# Nanobody edits against the DNA polymerase III chi subunit

The target is the DNA polymerase III chi subunit from Betaproteobacteria.

Target sequence: MTRIDFYTNVAQPQEFACKLAATVFRKQERLLVWLEDERAFDTFSNRLWCIADTQFIAHCRLDAAEAAQTPIWLTTALPTELQHPVLLNLGPELPPAPAQFSRILEIVGTDEAALDTARHRFKAYRALGYAIQHHDMSHK

Starting nanobody, numbered sequentially: QLQLVESGGGLVQAGGSLRLSCTASGSTNPMGWFRQGPGKEREFVAYISSSGSSTYYADSVKGRFTISRDNAKNTLYLQMNSLKSEDTAVYYCAALDLSRGGTNVWGKGTRVTVSS

Computed backbone of the complex, before any changes:
């Protein structure tokens, strides 16, 4: 059953997103990152290549030829029938077909627009009957 | 255990060319090149998939550098053309060791100095 993980009070959401992706990678879980457009895609990909001095975190576009051998997938367009990867939601809305994912990771920054979006998404996930776990990052 | 050994570094004039090699022991893996310039953090240069069919480059080297591999020799290459002083760095070969759950493996590096 899909679980929703909300990471709240994140001071630097873009940097945290890359660190969270690296954590999922080190746990040897399949990760899909949804990004809202090609500019966000390029920004995240470049940051992930450079996240740590000594880490080689291989990733590719979801439809790349090497996707089966690549632990992290990036996309701007979510499919609807994936076989239970972890989703990092950096996209513009609630993901369609949430049940295709084992977990959905939501990151909440500190500004009021981010808080309003998070409240809406939280209510939507609850209305769909998903279990939600909170992670308060204010001390990290 | 997978081991990586780089070679081919040296001194070259700006505008010149150099080819780096990295010999790997063991099975075929996804590989890449990273570099660390004086006083800078290590940065990504290029990536190549296990088969060699997919490549990705940092923006700073696109059009000038070419990553390739010869899987019969288990060797990774970086052809560096139109070299600039900014390309001065220690270049590291890296692999994602799929037989060990995707553990990163690094070479010791090879130094490239681009003089004006």
């Amino acid at each position: 059953m899909t679980r929703i993980d909300f990471y709240t009070n994140v001071a630097q959401p873009q940097e945290f997103a890359c660190k969270l992706a690296a954590t999922v990678f080190r746990k040897q879980e399949r990760l899909l990152v949804w990004l809202e457009d090609e500019r966000a895609f390029d920004t995240f990909s470049n940051r992930l290549w450079c996240i740590a001095d000594t880490q080689f975190i291989a990733h590719c576009r979801l439809d790349a030829a090497e996707a089966a051998q690549t632990p992290i997938w990036l996309t701007t367009a979510l499919p609807t029938e994936l076989q239970h990867p972890v989703l990092l939601n950096l996209g513009p809305e609630l993901p369609p077909a949430p049940a295709q994912f084992s977990r959905i990771l939501e990151i909440v920054g500190t500004d009021e627009a981010a808080l309003d979006t998070a409240r809406h998404r939280f209510k939507a996930y609850r209305a769909l009957g998903y279990a939600i776990q909170h992670h308060d990052m204010s001390h990290k | 255990q997978l081991q990586l050994v780089e070679s081919g570094g040296g001194l070259v004039q700006a505008g010149g060319s150099l080819r780096l090699s990295c010999t790997a022991s063991g099975s075929t893996n996804p590989m890449g090149w990273f570099r660390q310039g004086p006083g800078k953090e290590r940065e990504f240069v290029a990536y190549i998939s296990s088969s060699g069919s997919s490549t990705y480059y940092a923006d700073s080297v696109k059009g000038r550098f070419t990553i390739s591999r010869d899987n019969a020799k288990n060797t990774l290459y970086l052809q560096m053309n139109s070299l600039k002083s900014e390309d001065t760095a220690v270049y590291y070969c890296a692999a994602l060791d799929l037989s060990r759950g995707g553990t990163n493996v690094w070479g010791k590096g090879t130094r490239v100095t681009v003089s004006s």

All structures and binding outcomes here are computed predictions, with no experimental measurements behind them.

## L96G+N104D

The L96G+N104D mutant is predicted to bind on par with the starting design, which remains the reference. Binder Leu96 lies against target Phe25, Phe56, Ala58 and Pro71, whereas glycine only grazes Phe56. Binder Asp104 keeps the asparagine's contacts with target Gln55 and Phe56, including a hydrogen bond to the Phe56 backbone. A like-charge approach between binder Glu41 and target Asp53 also disappears, which may offset the lost nonpolar contact.

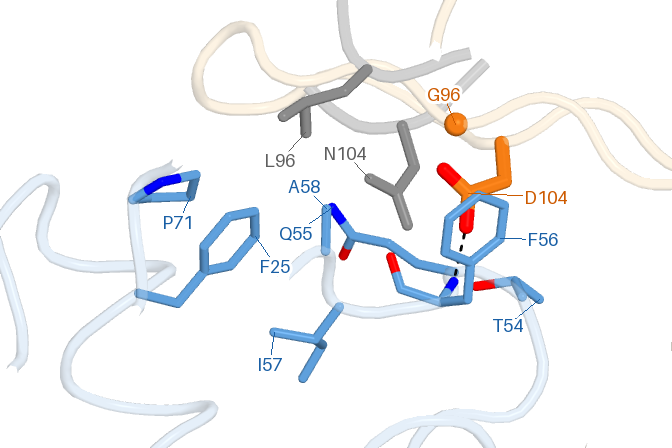
L96G+N104D near target Phe25, Gln55, Phe56 and Pro71, with old side chains gray, new ones orange and target residues blue. In every panel, a dashed line is a polar contact in that particular model; the discussion ignores those that don't recur across predictions.

## N104S

Relative to the reference, N104S is expected to bind about the same and is not kept. Serine gives up the asparagine's packing against target Gln55 and Phe56 but preserves the hydrogen bond to the Phe56 backbone, suggesting that a small polar side chain suffices here.

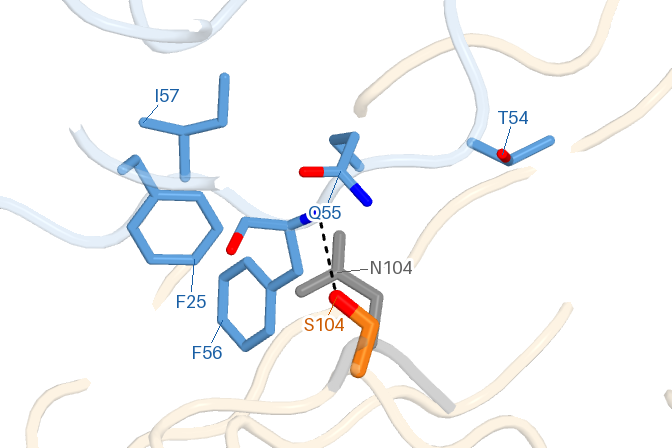
N104S beside target Gln55 and Phe56.

## T28I+N104L

The computed verdict on T28I+N104L is detrimental. Binder Thr28 has no stable target contact, and leucine cannot supply the side-chain hydrogen bond of binder Asn104. The mutant cannot be placed reliably on the target, so neither edit can be singled out.

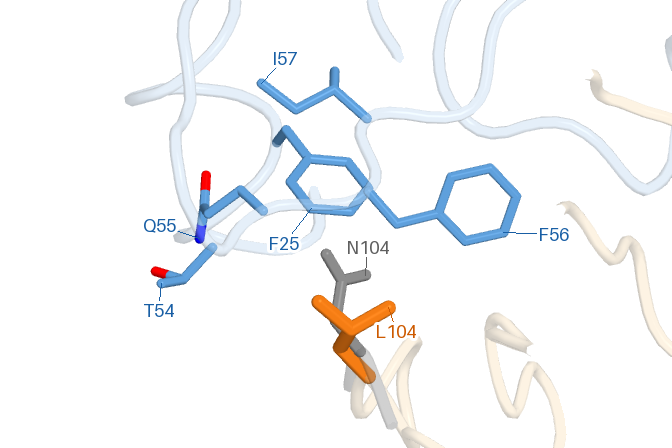
N104L near target Thr54, Gln55 and Phe56.

## L98I+N104D

L98I+N104D amounts to a predicted loss for binding. Binder Leu98 only brushes target Gln69 in the reference, and isoleucine moves the side-chain branch closer to the backbone. With the mutant's binding geometry uncertain, contacts do not explain the loss.

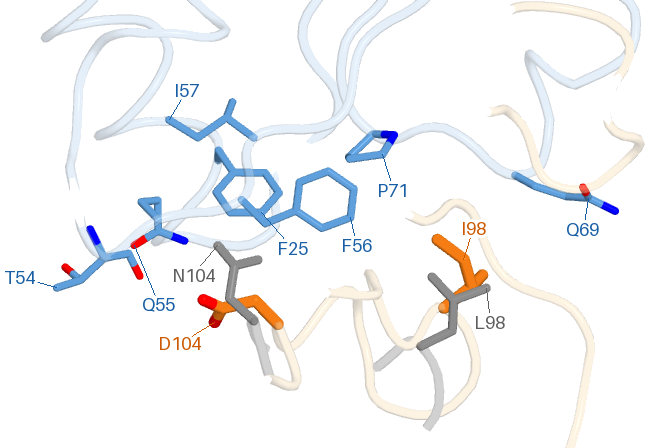
L98I+N104D with target Gln55, Phe56 and Gln69.

## R100Y+N104D

The binder carrying R100Y+N104D underperforms the reference in modelled binding. Binder Arg100 makes no persistent target contact, and the mutant yields no dependable complex. Asp104 has appeared in both neutral and weaker mutants, so its own effect is unresolved.

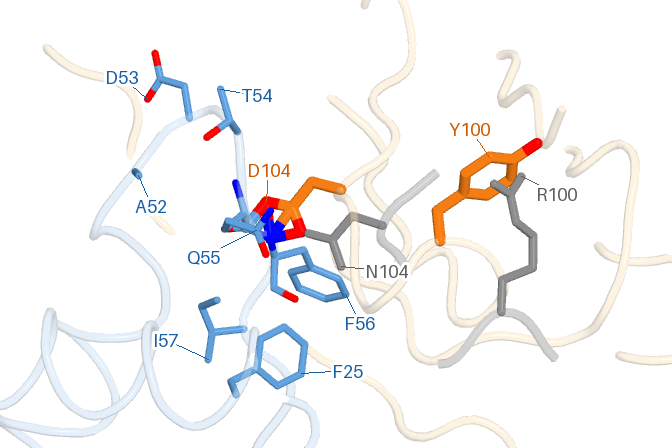
R100Y+N104D with target Phe25, Asp53 and Phe56.

## G102F+N104L

For G102F+N104L, the prediction is a large gain of affinity, and this mutant becomes the reference. Binder Gly102 scarcely reaches target Phe25, whereas phenylalanine rests against Phe25, Gln69, Thr70 and Pro71. Binder Leu104 still touches target Gln55 and Phe56 but loses the hydrogen bond. Covering more target surface with an aromatic ring plausibly drives the gain, although this pair does not separate the edits.

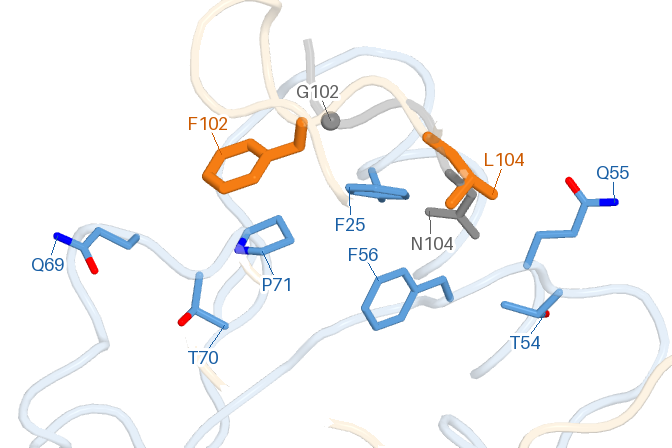
G102F+N104L with target Phe25, Phe56, Gln69, Thr70 and Pro71.

## L104S

L104S is predicted to bind more tightly than the reference and is carried forward alongside Phe102. Serine trades the leucine's packing on target Gln55 and Phe56 for a hydrogen bond to the Phe56 backbone. Satisfying that backbone group may matter more than bulk, consistent with the earlier tie between serine and asparagine. Binder Leu96 also gains contact with target Phe25, while binder Phe102 loses target Gln69.

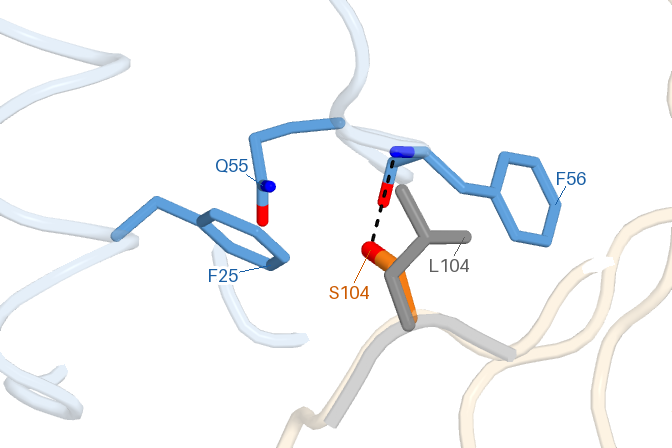
L104S beside target Phe25, Gln55 and Phe56.

## L96A+S99R

Relative to the new reference, L96A+S99R is expected to bind far worse. Binder Ala96 retains target Phe56 but no longer reaches Phe25, Ala58 or Pro71, probably leaving this nonpolar patch poorly filled. Neither serine nor arginine at binder position 99 engages the target steadily. Binder Tyr56 also loses its contacts with target Asn46 and Trp49.

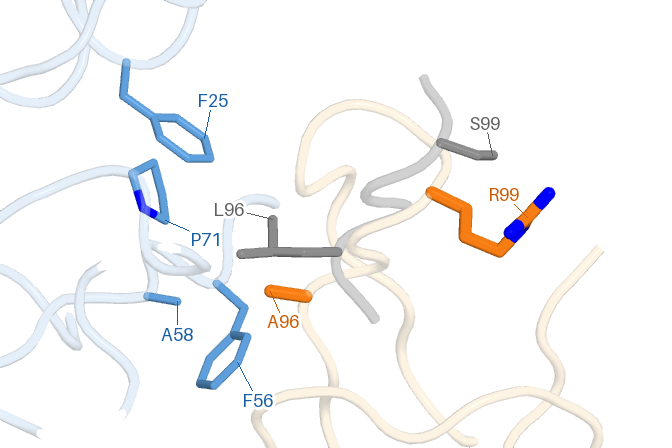
L96A+S99R with target Phe25, Phe56, Ala58 and Pro71.

## Y56D+A94S

Y56D+A94S is computed to be strongly detrimental. Binder Tyr56 hydrogen-bonds to target Asn46 and leans on Trp49, while aspartate touches and hydrogen-bonds to Trp49 but loses Asn46. Binder Ser94, like the alanine, contacts target Phe56. Both edits put more polar groups against aromatic rings, where shedding water may be costly, and either could be responsible.

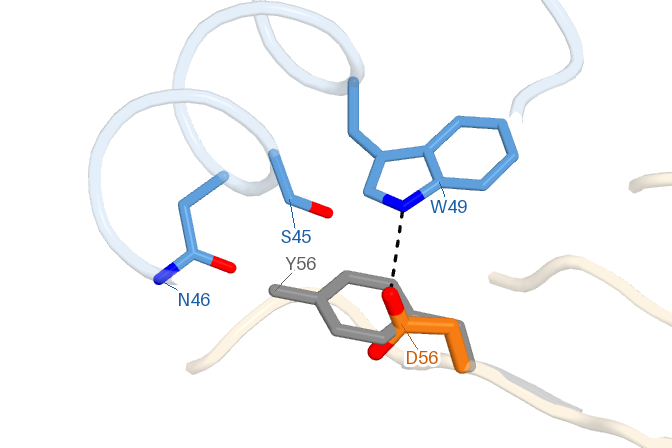
Y56D beside target Ser45, Asn46 and Trp49.

## L96F+F102S

L96F+F102S represents a large predicted loss for binding and gives no trustworthy placement. In the reference, binder Phe102 covers target Thr70 and Pro71 and makes a backbone hydrogen bond to Gln28. Serine removes that ring, while phenylalanine at binder position 96 may crowd the patch that leucine fills, but both explanations are tentative.

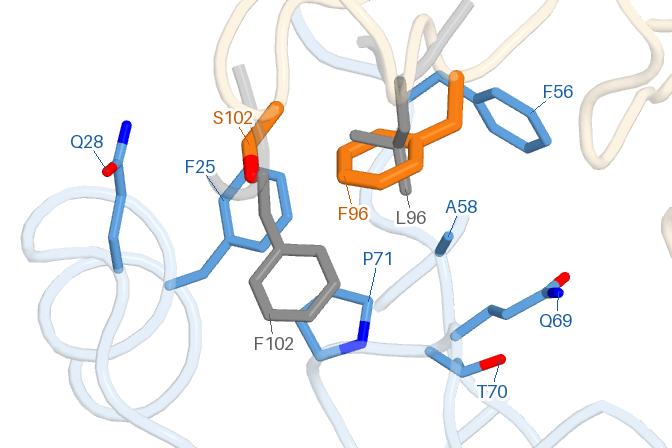
L96F+F102S with target Phe25, Gln28, Phe56 and Pro71.

## F102L

The binder carrying F102L falls far short of the reference in modelled binding. Leucine touches target Phe25, Gln28 and Pro71 but loses Thr70 and the backbone hydrogen bond to Gln28. The bond between binder Ser50 and target Gln69 also disappears. This single edit suggests that the ring's size and flat shape matter beyond hydrophobicity alone.

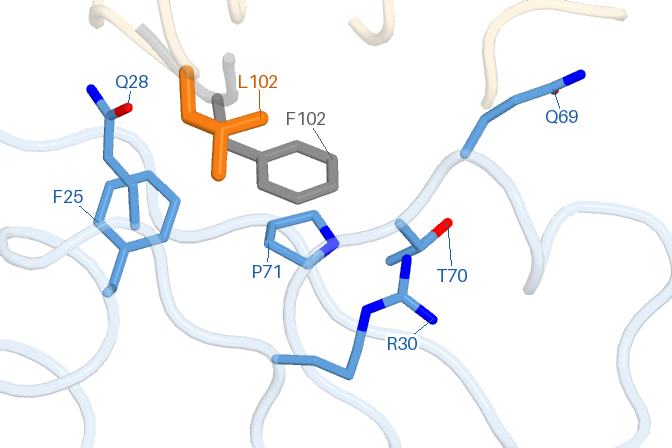
F102L with target Phe25, Gln28, Thr70 and Pro71.

## S50A+L96A

The predicted outcome for S50A+L96A is a large loss of affinity. Binder Ala50 lacks the hydroxyl that bonds to target Gln69, and binder Ala96 again keeps only target Phe56. New contacts elsewhere, including binder Arg42 against target Asp53, apparently do not compensate.

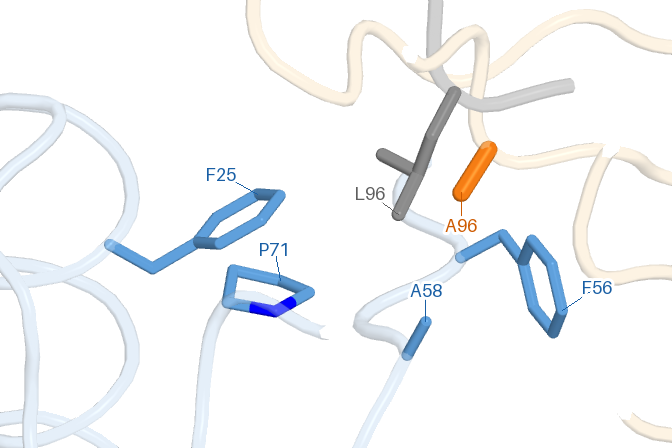
L96A with target Phe25, Phe56, Ala58 and Pro71.

## L96A

L96A alone is predicted to bind far more loosely than the reference. The shorter side chain withdraws from target Phe25, Ala58 and Pro71, and hydrogen bonds from binder Ser50 to target Gln69 and binder Tyr56 to target Asn46 vanish. This edit could therefore account for both earlier losses that include it. Since glycine is tolerated in L96G+N104D, the need for leucine seems to depend on the surrounding loop.

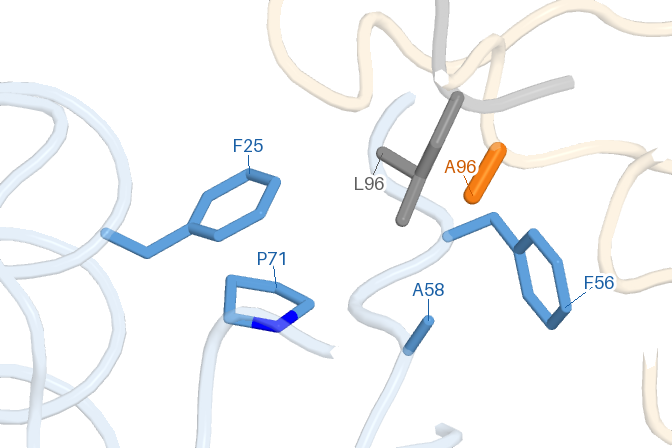
L96A beside target Phe25, Phe56, Ala58 and Pro71.

## G101T

Compared with the reference, G101T is expected to bind worse. Binder Gly101 only skims target Gln28, whereas threonine presses against it and adds a backbone hydrogen bond. Neighboring binder Phe102 loses target Thr70, however, so replacing the flexible glycine may disturb how the ring sits.

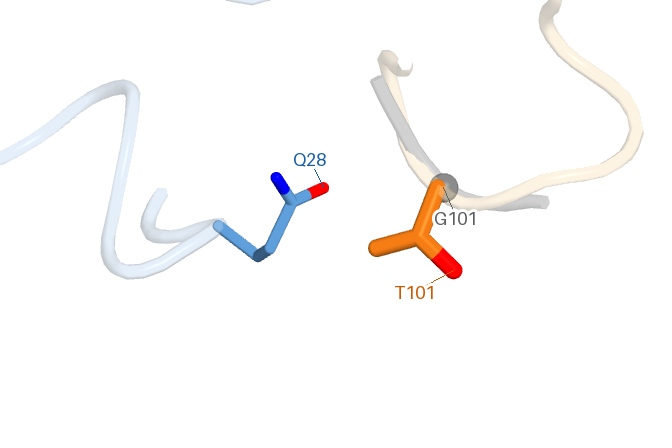
G101T beside target Gln28.

## S49K

The computed effect of S49K is strongly detrimental. Binder Ser49 sits against target Glu66, so lysine might seem to offer a salt bridge, yet no reliable complex emerges. The long side chain may simply lack room, though there are no contacts to confirm this.

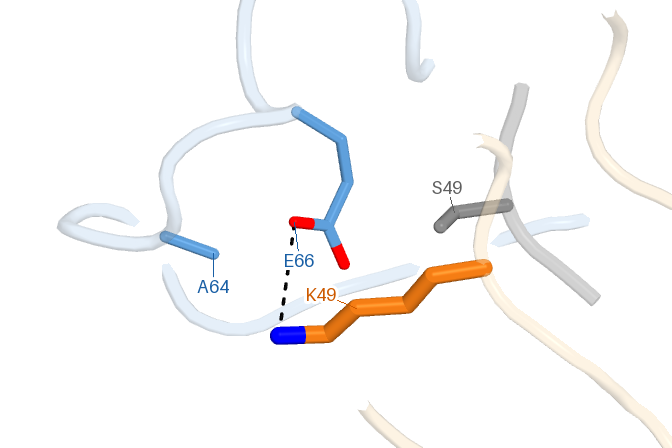
S49K near target Ala64 and Glu66.

## L98V+F102Y

L98V+F102Y comes out as a large loss for predicted binding. Binder Leu98 contacts target Gln69 in the current reference, while the shorter valine has no lasting partner. Binder Tyr102 meets target Phe25 and Pro71 but loses Thr70 and the backbone bond to Gln28, much as leucine does. Binder Leu96 and Trp106 also lose target Pro71 and Gln55, respectively, suggesting that one or both edits unsettle the loop.

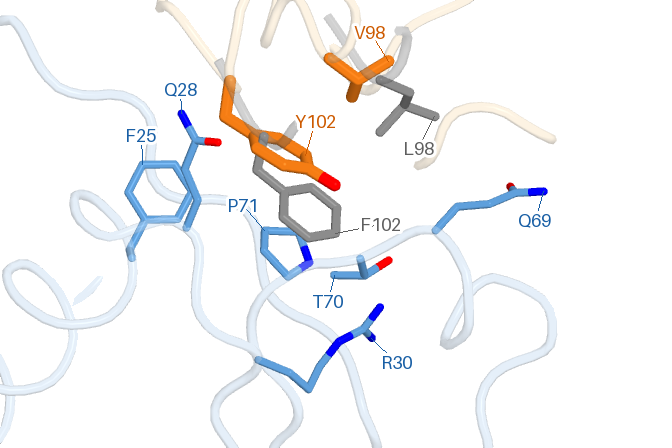
L98V+F102Y with target Phe25, Gln28, Gln69 and Pro71.

## L96A+R100P

The binder carrying L96A+R100P outperforms the reference in modelled binding and replaces it. Binder Arg100 barely reaches target Gln28, whereas proline nestles against Phe25, Arg26 and Gln28. Binder Ala96 keeps target Phe56 and Ala58 while giving up Phe25 and Pro71.

The binder also shifts on the target. Its Phe34 gains target Trp49 and Cys50, and its Arg42 bonds to the backbone of target Ala52, while its Ser50 and Tyr56 lose their former partners. Because L96A alone is strongly unfavorable, the rescue points to proline, which may stiffen the loop and take over coverage of target Phe25. R100P alone is untested.

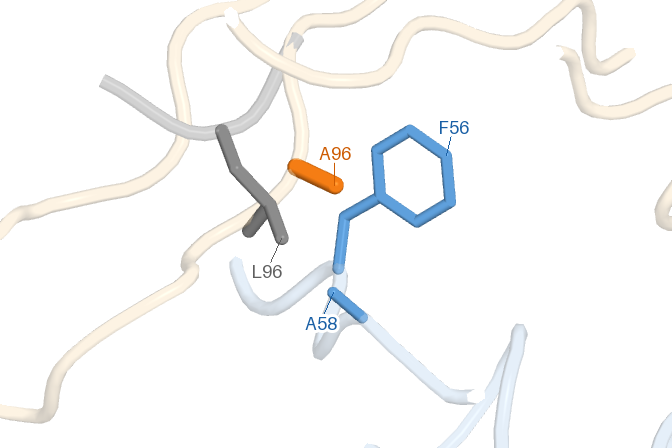
L96A near target Phe56 and Ala58, with the old binder laid onto the new pose.

## L96A+R100P+G102F+N104S

The best design overall carries L96A+R100P+G102F+N104S. It is predicted to bind far better than the start, with a confidently modelled interface.

Final sequence: QLQLVESGGGLVQAGGSLRLSCTASGSTNPMGWFRQGPGKEREFVAYISSSGSSTYYADSVKGRFTISRDNAKNTLYLQMNSLKSEDTAVYYCAAADLSPGFTSVWGKGTRVTVSS

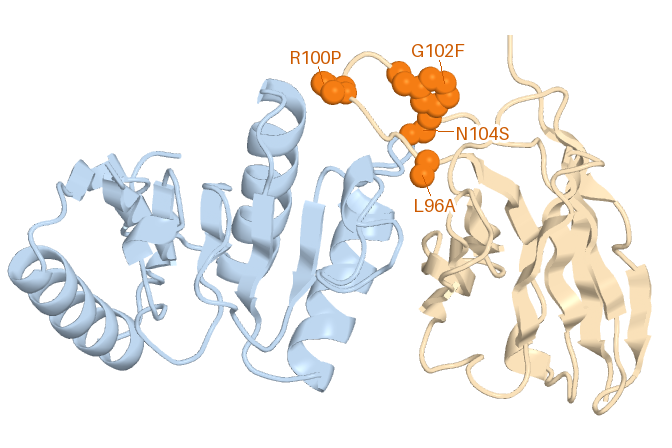
The whole final complex, with the target pale blue, the binder pale orange and side chains that differ from the start as orange spheres.

The predictions favor aromatic and nonpolar side chains around target Trp49 and Phe56, supplied by binder Phe34, Phe44, Tyr47, Ala94, Ala96 and Trp106. Hydrogen bonds to the target backbone accompany this core, from binder Arg42, Asp97, Ser104 and Trp106, and at position 104 a small hydrogen-bonding residue is preferred to leucine. Binder Ser49 and Ser54 meet target Glu66, binder Tyr56 lies against target Cys60 and Arg61, and binder Lys62 forms a salt bridge with target Asp42. Many of these positions are untested by edits.

Around target Phe25, the predictions favor either binder Leu96 with Phe102 or, better, Ala96 with Pro100 in the shifted arrangement, where Phe102 remains but shows no steady contact. They disfavor shortening Leu96 in the Phe102 loop without that proline, and, before the shift, leucine at binder position 102, threonine at 101, lysine at 49 and the polar pair Y56D+A94S.